# Nanobody substitutions against an archaeal PUA domain

The target was the PUA domain of the probable tRNA pseudouridine synthase B from Methanosarcina mazei.

Target sequence: LPKIILRDSAVDAICSGASLAVPGITGLDSNLAEGELTGLFTLKGELVALAKAKMTTEEILKASAGIAASPIRVLM

Starting nanobody, numbered sequentially along the chain: EVQLVESGGGLVQPGRSLTLSCAASGFTSEINAMGWYRQAPGKQRELVAAILGSLTYYADSVKGRFTISRDNAKNSIYLQMNSLRPEDTALYYCAARTYSEALIYWGQGTQVTVSS

A model of the two together, with the target as the first chain:
């Protein structure tokens, strides 16, 4: 399961059903593909949500803004 | 605000190496990602290599030849470019993204020319 690591300030928004914007990301795997199932994790490694990736790893690295992933199922 | 200053470009023969440096100043604690882009004449700017957290990323065209590294104490990143080819000729830009401003900051660029 590809991983996206959330900055702490993004976790509450994801738990409330918000989509994940690029500035909320503090780590990710090198092989994320658009449309792929991905896990949204805290810095401590806790799974917060399953999400559909909206951007690839390269797109996330290049962007200043935009929606990187949309939660499918919040687990926290 | 973040300012970026690149250095290390030049003219080199194919097969040789160069090291590019980029020093960041200003609100450097807000930087979440840094990277190197390049733009050849008549072409679009392309991402070459980047660091975000523990991730290092490389474009396919440079994998195995280029290495990005970071020195957090100096707020600097480096690009070691080995086995240079004429197609690596470009203006190389350092870029940084911050968490709070949702902006990408760009340096002025440093020219790398690989003569065939």
């Amino acid at each position: 399961l590809p991983k996206i690591i959330l900055r702490d300030s993004a976790v509450d928004a994801i738990c409330s059903g918000a989509s994940l914007a690029v500035p909320g990301i503090t780590g990710l795997d090198s092989n994320l593909a658009e449309g792929e199932l991905t896990g949204l994790f805290t810095l401590k490694g806790e799974l917060v949500a399953l999400a559909k990736a909206k951007m690839t790893t390269e797109e996330i690295l290049k962007a200043s803004a935009g929606i990187a992933a949309s939660p499918i199922r919040v687990l926290m | 605000e973040v300012q970026l200053v690149e250095s290390g470009g030049g003219l080199v023969q194919p097969g040789r190496s160069l090291t590019l440096s980029c020093a960041a100043s200003g609100f450097t604690s807000e930087i979440n990602a840094m990277g190197w882009y390049r733009q050849a004449p008549g072409k679009q700017r392309e991402l070459v290599a980047a660091i975000l957290g523990s991730l290092t990323y490389y474009a396919d065209s440079v994998k195995g030849r280029f290495t990005i590294s970071r020195d957090n104490a100096k707020n600097s990143i480096y690009l070691q470019m080995n086995s240079l080819r004429p197609e690596d000729t470009a203006l190389y830009y350092c870029a940084a993204r911050t968490y709070s401003e949702a902006l990408i900051y760009w340096g002025q660029g440093t020219q790398v020319t690989v003569s065939s």

All structures and binding effects described here were computed, and none was tested experimentally.

1. Y99→W, in the binder's CDR3, scored above the starting design. Tyrosine had packed against target R7 and hydrogen-bonded to target T26, and tryptophan kept only the R7 contact. Elsewhere, binder R97 gained packing against target S64, while binder A102 lost its backbone hydrogen bond to that serine. The broader ring may have made a better partner for the arginine, enough to offset the lost bonds. This variant became the baseline.

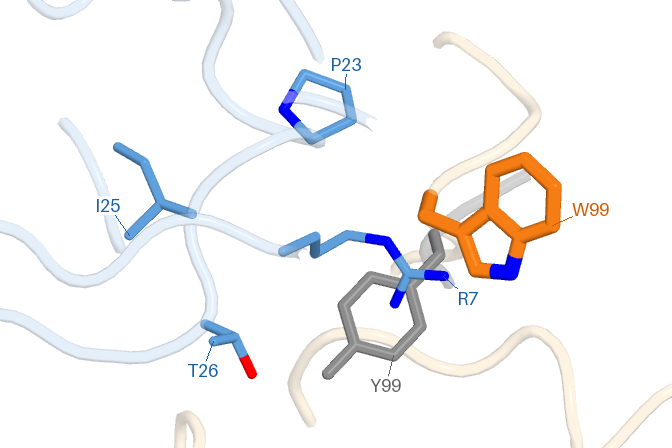
Y99→W near target R7, P23, I25 and T26, with the old side chain in gray, the new one in orange and target residues in blue. The close-ups each come from a single predicted structure, whose polar contacts are dashed; some don't hold up in repeat predictions, and the text doesn't count them.

2. A102→D, also in CDR3, scored far below the baseline. Alanine had only grazed target S64 and A65, and with aspartate the nanobody could not be placed reliably on the target. A carboxylate is costly to strip of water, and this uncharged stretch of target loop may have offered too little in return.

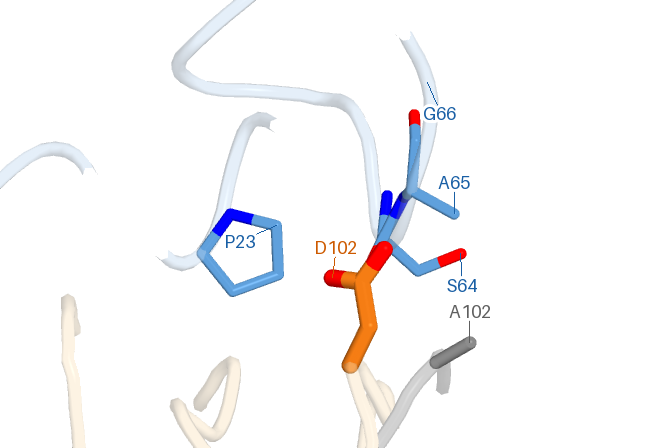
A102→D overlaid on the baseline pose, with target P23, S64, A65 and G66.

3. With N32→R in CDR1, the design scored far below the baseline. Asparagine had hydrogen-bonded to the backbone of target I25, whereas the arginine variant had no dependable binding mode. Bonding to a backbone demands a particular distance and angle, which the short amide probably met more easily than a long, charged side chain could.

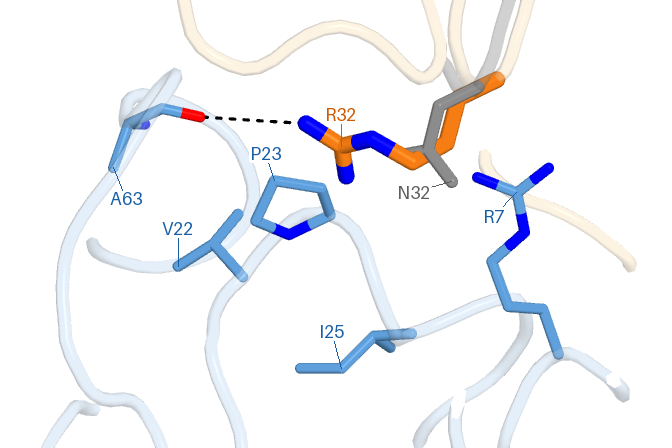
N32→R with target R7, V22, P23, I25 and A63.

4. The CDR2 substitution L52→S scored far below the baseline. Leucine had lain across target I25, T26, G27 and L28, in and beside a strand, and also reached L61 on a target helix. Serine gave no trustworthy complex. Being small and polar, it likely could not replace the nonpolar bulk that bridged the strand and helix.

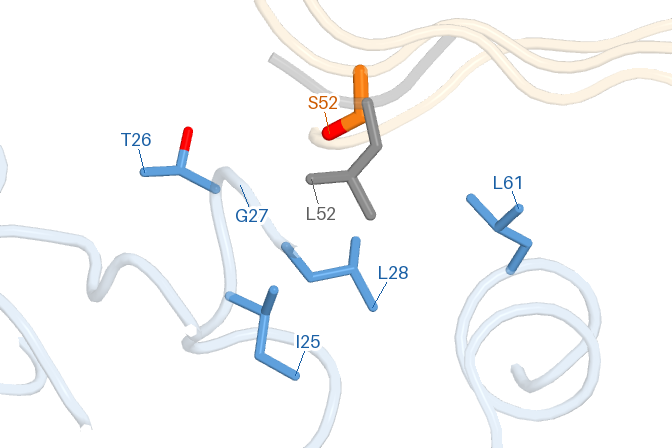
L52→S overlaid on the baseline pose, with target I25, T26, G27, L28 and L61.

5. A33→V, in CDR1, scored below the baseline by a wide margin. Alanine had made no consistent contact with the target, and the valine variant's placement was uncertain, so the contacts did not explain the drop.

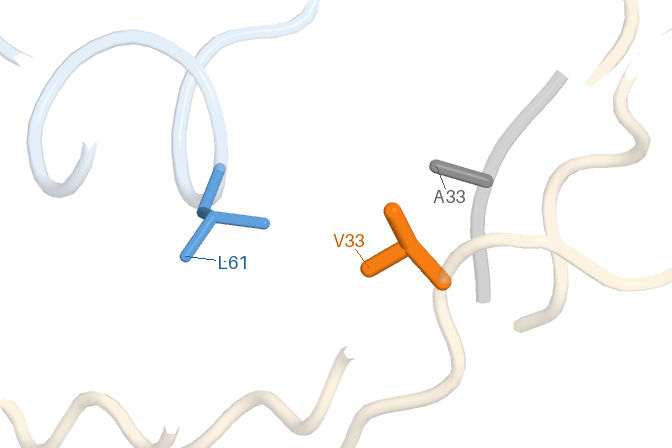
A33→V beside target L61.

6. Combining A33→V in CDR1 with A102→D in CDR3 gave a variant that scored far below the baseline. Of the two alanines, only A102 had brushed the target, at S64 and A65, and no reliable complex emerged once both were replaced. Each substitution had already done poorly alone, and neither compensated for the other.

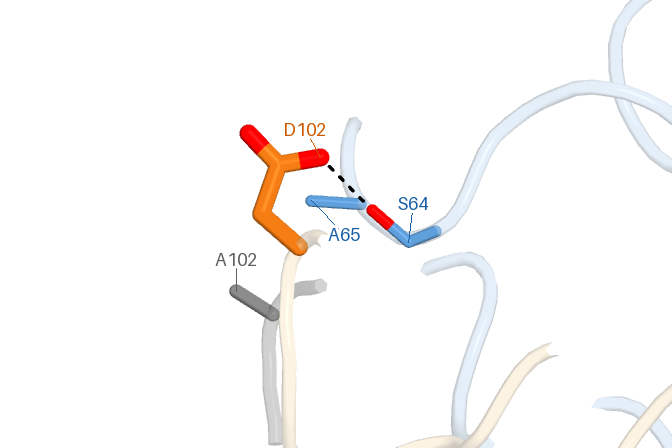
The A102→D substitution of this pair, with target S64 and A65.

7. R97→L, in CDR3, scored far below the baseline. Arginine had packed against target V22 and S64 and hydrogen-bonded to the backbone of target I60 and A63, around the end of the helix. The leucine variant lacked a well-defined position. Backbone carbonyls at a helix end are good partners for a positively charged donor, so the likely problem was that leucine had neither the reach nor the hydrogen-bonding groups.

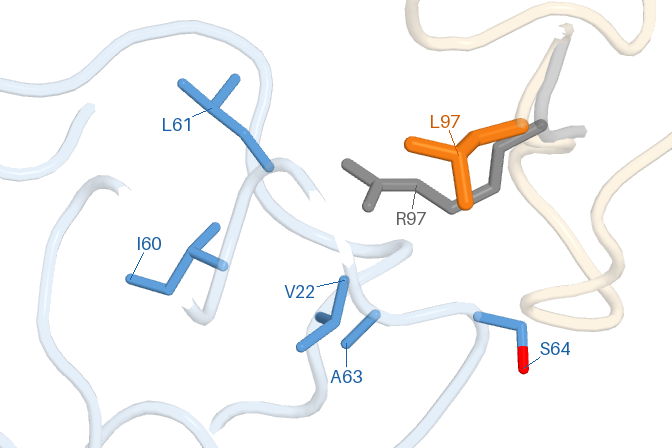
R97→L overlaid on the baseline pose, with target V22, I60, L61, A63 and S64.

8. The variant carrying I104→L in CDR3 scored far below the baseline. Isoleucine had rested against target S64, and no convincing arrangement was found with leucine. The two are equal in size and similarly hydrophobic but branch at different carbons. Shape may therefore have mattered, perhaps through the conformation of CDR3, although that single contact hardly accounted for so large a loss.

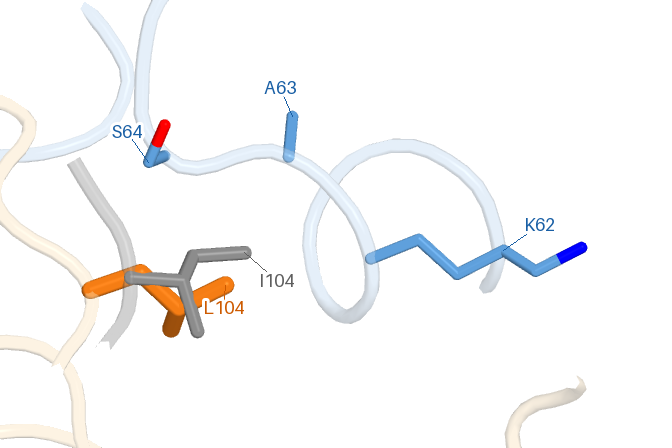
I104→L with target K62, A63 and S64.

9. T98→N, in CDR3, scored far below the baseline. Threonine had made only a glancing contact with target P23, and the asparagine variant could not be positioned with confidence. So slight a contact explained little. One possibility is that the β-branched threonine helped orient its binder neighbors, R97 and W99.

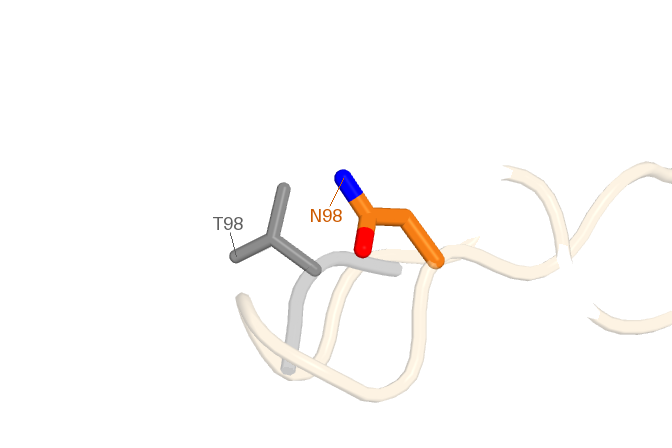
T98→N, with no target residue close enough to be drawn.

10. Together, W99→E and I104→T in CDR3 scored far below the baseline. Tryptophan had packed against target R7 and isoleucine against target S64, and the new pair yielded no credible binding mode. Glutamate could in principle pair with arginine, but nothing here supported such a salt bridge. Both substitutions removed nonpolar surface, and their effects could not be separated.

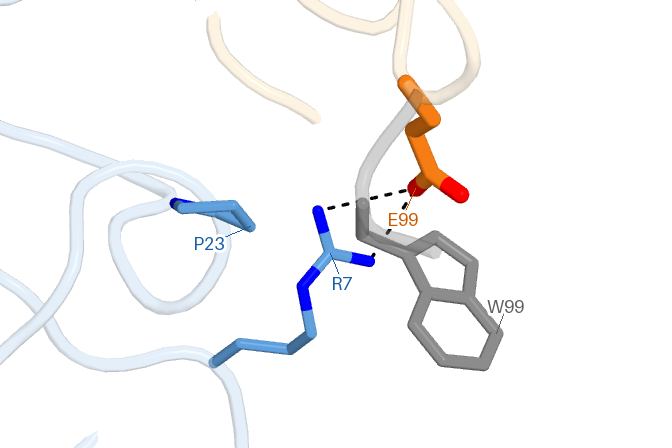
The W99→E substitution of this pair, with target R7 and P23.

11. W99→M on its own scored far below the baseline. Tryptophan's contact with target R7 gave way to a complex too uncertain to interpret. Methionine is hydrophobic but flexible and has no ring, which suggested that this position needed a flat aromatic face against the arginine.

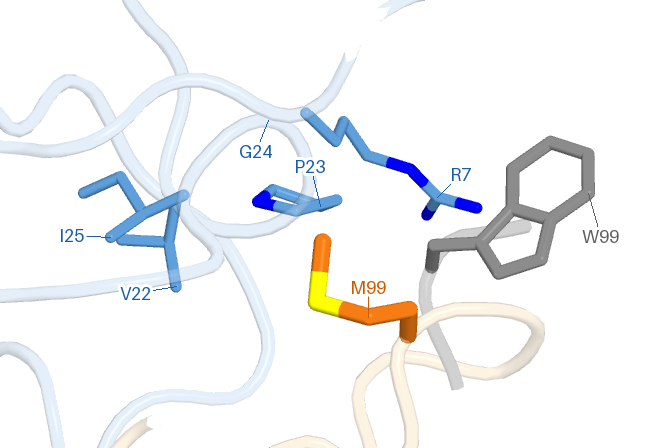
W99→M with target R7, V22, P23, G24 and I25.

12. Combining A33→V in CDR1 with L103→R in CDR3 gave a variant that scored above the baseline. Valine lightly touched target L61, where alanine had had no steady contact, and arginine skimmed target S64 much as leucine had. Binder R97 lost its packing against target V22 and S64. These contacts did not explain the gain. Since A33→V alone had done badly on the same baseline, L103→R evidently helped when valine was present, but it was never tried by itself. Both substitutions joined W99 in the new baseline.

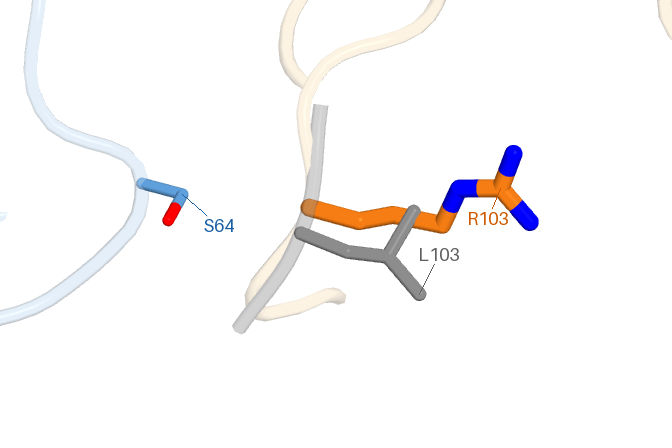
The L103→R substitution of this pair, beside target S64.

13. Y57→A, in CDR2, scored far below the new baseline. Tyrosine had hydrogen-bonded to target E58 and packed against both E58 and L61 on the target helix. With alanine, no reliable complex was predicted. Trimming the side chain to a methyl group removed the ring and hydroxyl together, probably leaving that face of the helix poorly covered.

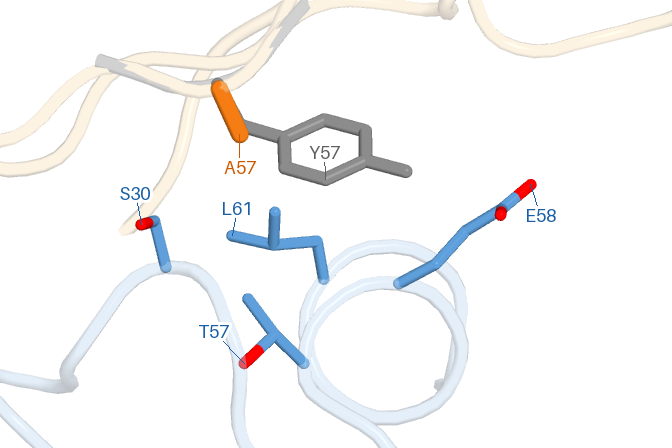
Y57→A overlaid on the baseline pose, with target S30, T57, E58 and L61.

14. At the same position, Y57→L scored far below the baseline. Leucine offered more nonpolar bulk than alanine, yet this variant also had no settled placement. It could supply neither tyrosine's hydrogen bond to target E58 nor its flat surface against target E58 and L61. The ring, the hydroxyl or both appeared to matter, and these variants could not distinguish among those possibilities.

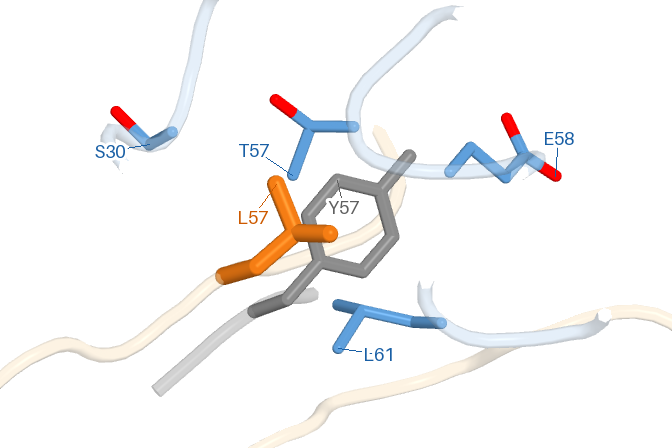
Y57→L with target S30, T57, E58 and L61.

15. I104→W, in CDR3, scored below the baseline. Isoleucine had packed only against target S64, while tryptophan also reached target L61 and K62 and hydrogen-bonded to the backbone of target K62 and A63. However, the binder's framework residue Y37 lost its contact with target K62. The large ring may have gained its contacts by disturbing an arrangement that already fitted well. Isoleucine stayed in the baseline.

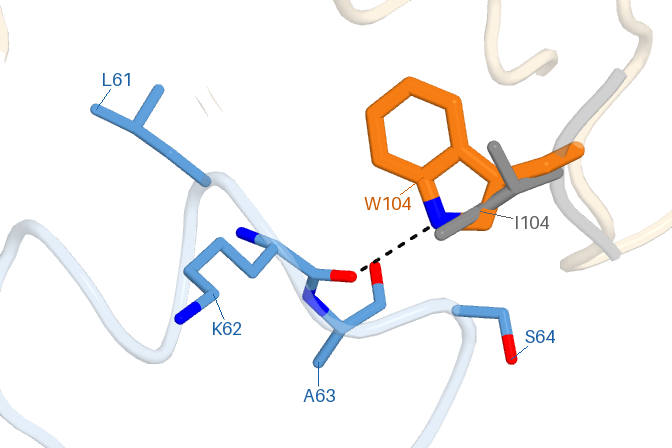
I104→W with target L61, K62, A63 and S64.

16. With W99→F in CDR3, the design scored above the baseline. Phenylalanine kept tryptophan's packing against target R7 and added packing against target T26. The smaller ring plausibly fitted closer to the strand while still presenting an aromatic face to the arginine, something methionine had lacked. This substitution was carried forward.

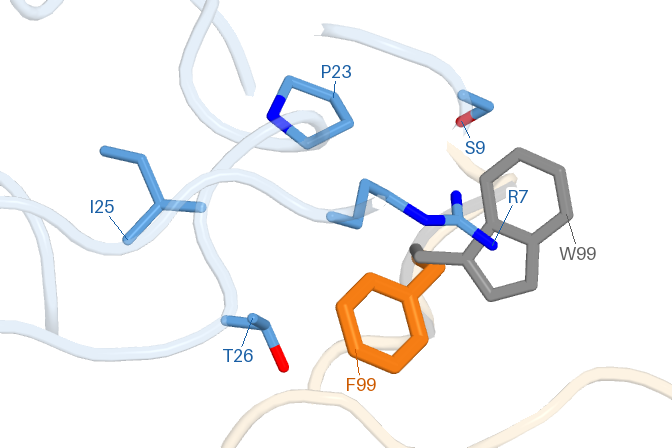
W99→F with target R7, S9, P23, I25 and T26.

The best design carried A33→V, Y99→F and L103→R relative to the starting nanobody. It scored far above the start, and its interface was predicted with confidence.

Final sequence: EVQLVESGGGLVQPGRSLTLSCAASGFTSEINVMGWYRQAPGKQRELVAAILGSLTYYADSVKGRFTISRDNAKNSIYLQMNSLRPEDTALYYCAARTFSEARIYWGQGTQVTVSS

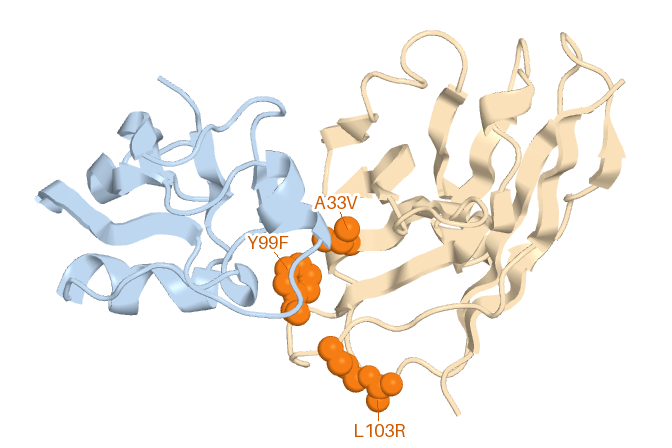
The whole final complex, with the target in pale blue, the binder in pale orange and the side chains that differ from the start as orange spheres.

For this target, the predictions favored a binder that covered L61 and the neighboring strand with nonpolar side chains. In the final model, binder L47, A50, L52, L55 and Y57 all met target L61, with L52 and L55 extending onto the strand, while binder Y37 and L47 lay against target K62. Around that patch, the predictions favored well-placed hydrogen bonds: a short amide at binder position 32 for the backbone of target I25, tyrosine at binder position 57 for target E58, and arginine at binder position 97 for the backbone of target I60 and A63.

In the binder's CDR3, the models preferred an aromatic ring at position 99 against target R7, with phenylalanine also reaching target T26, and isoleucine at position 104 against target S64. Valine at binder position 33 was favored only alongside R103. The predictions argued against shrinking binder L52 or Y57, replacing the hydrogen-bonding side chains, or placing aspartate at binder position 102. They also disfavored the seemingly mild T98→N and I104→L, as well as a bulky tryptophan at binder position 104, whose extra contacts did not translate into better predicted binding.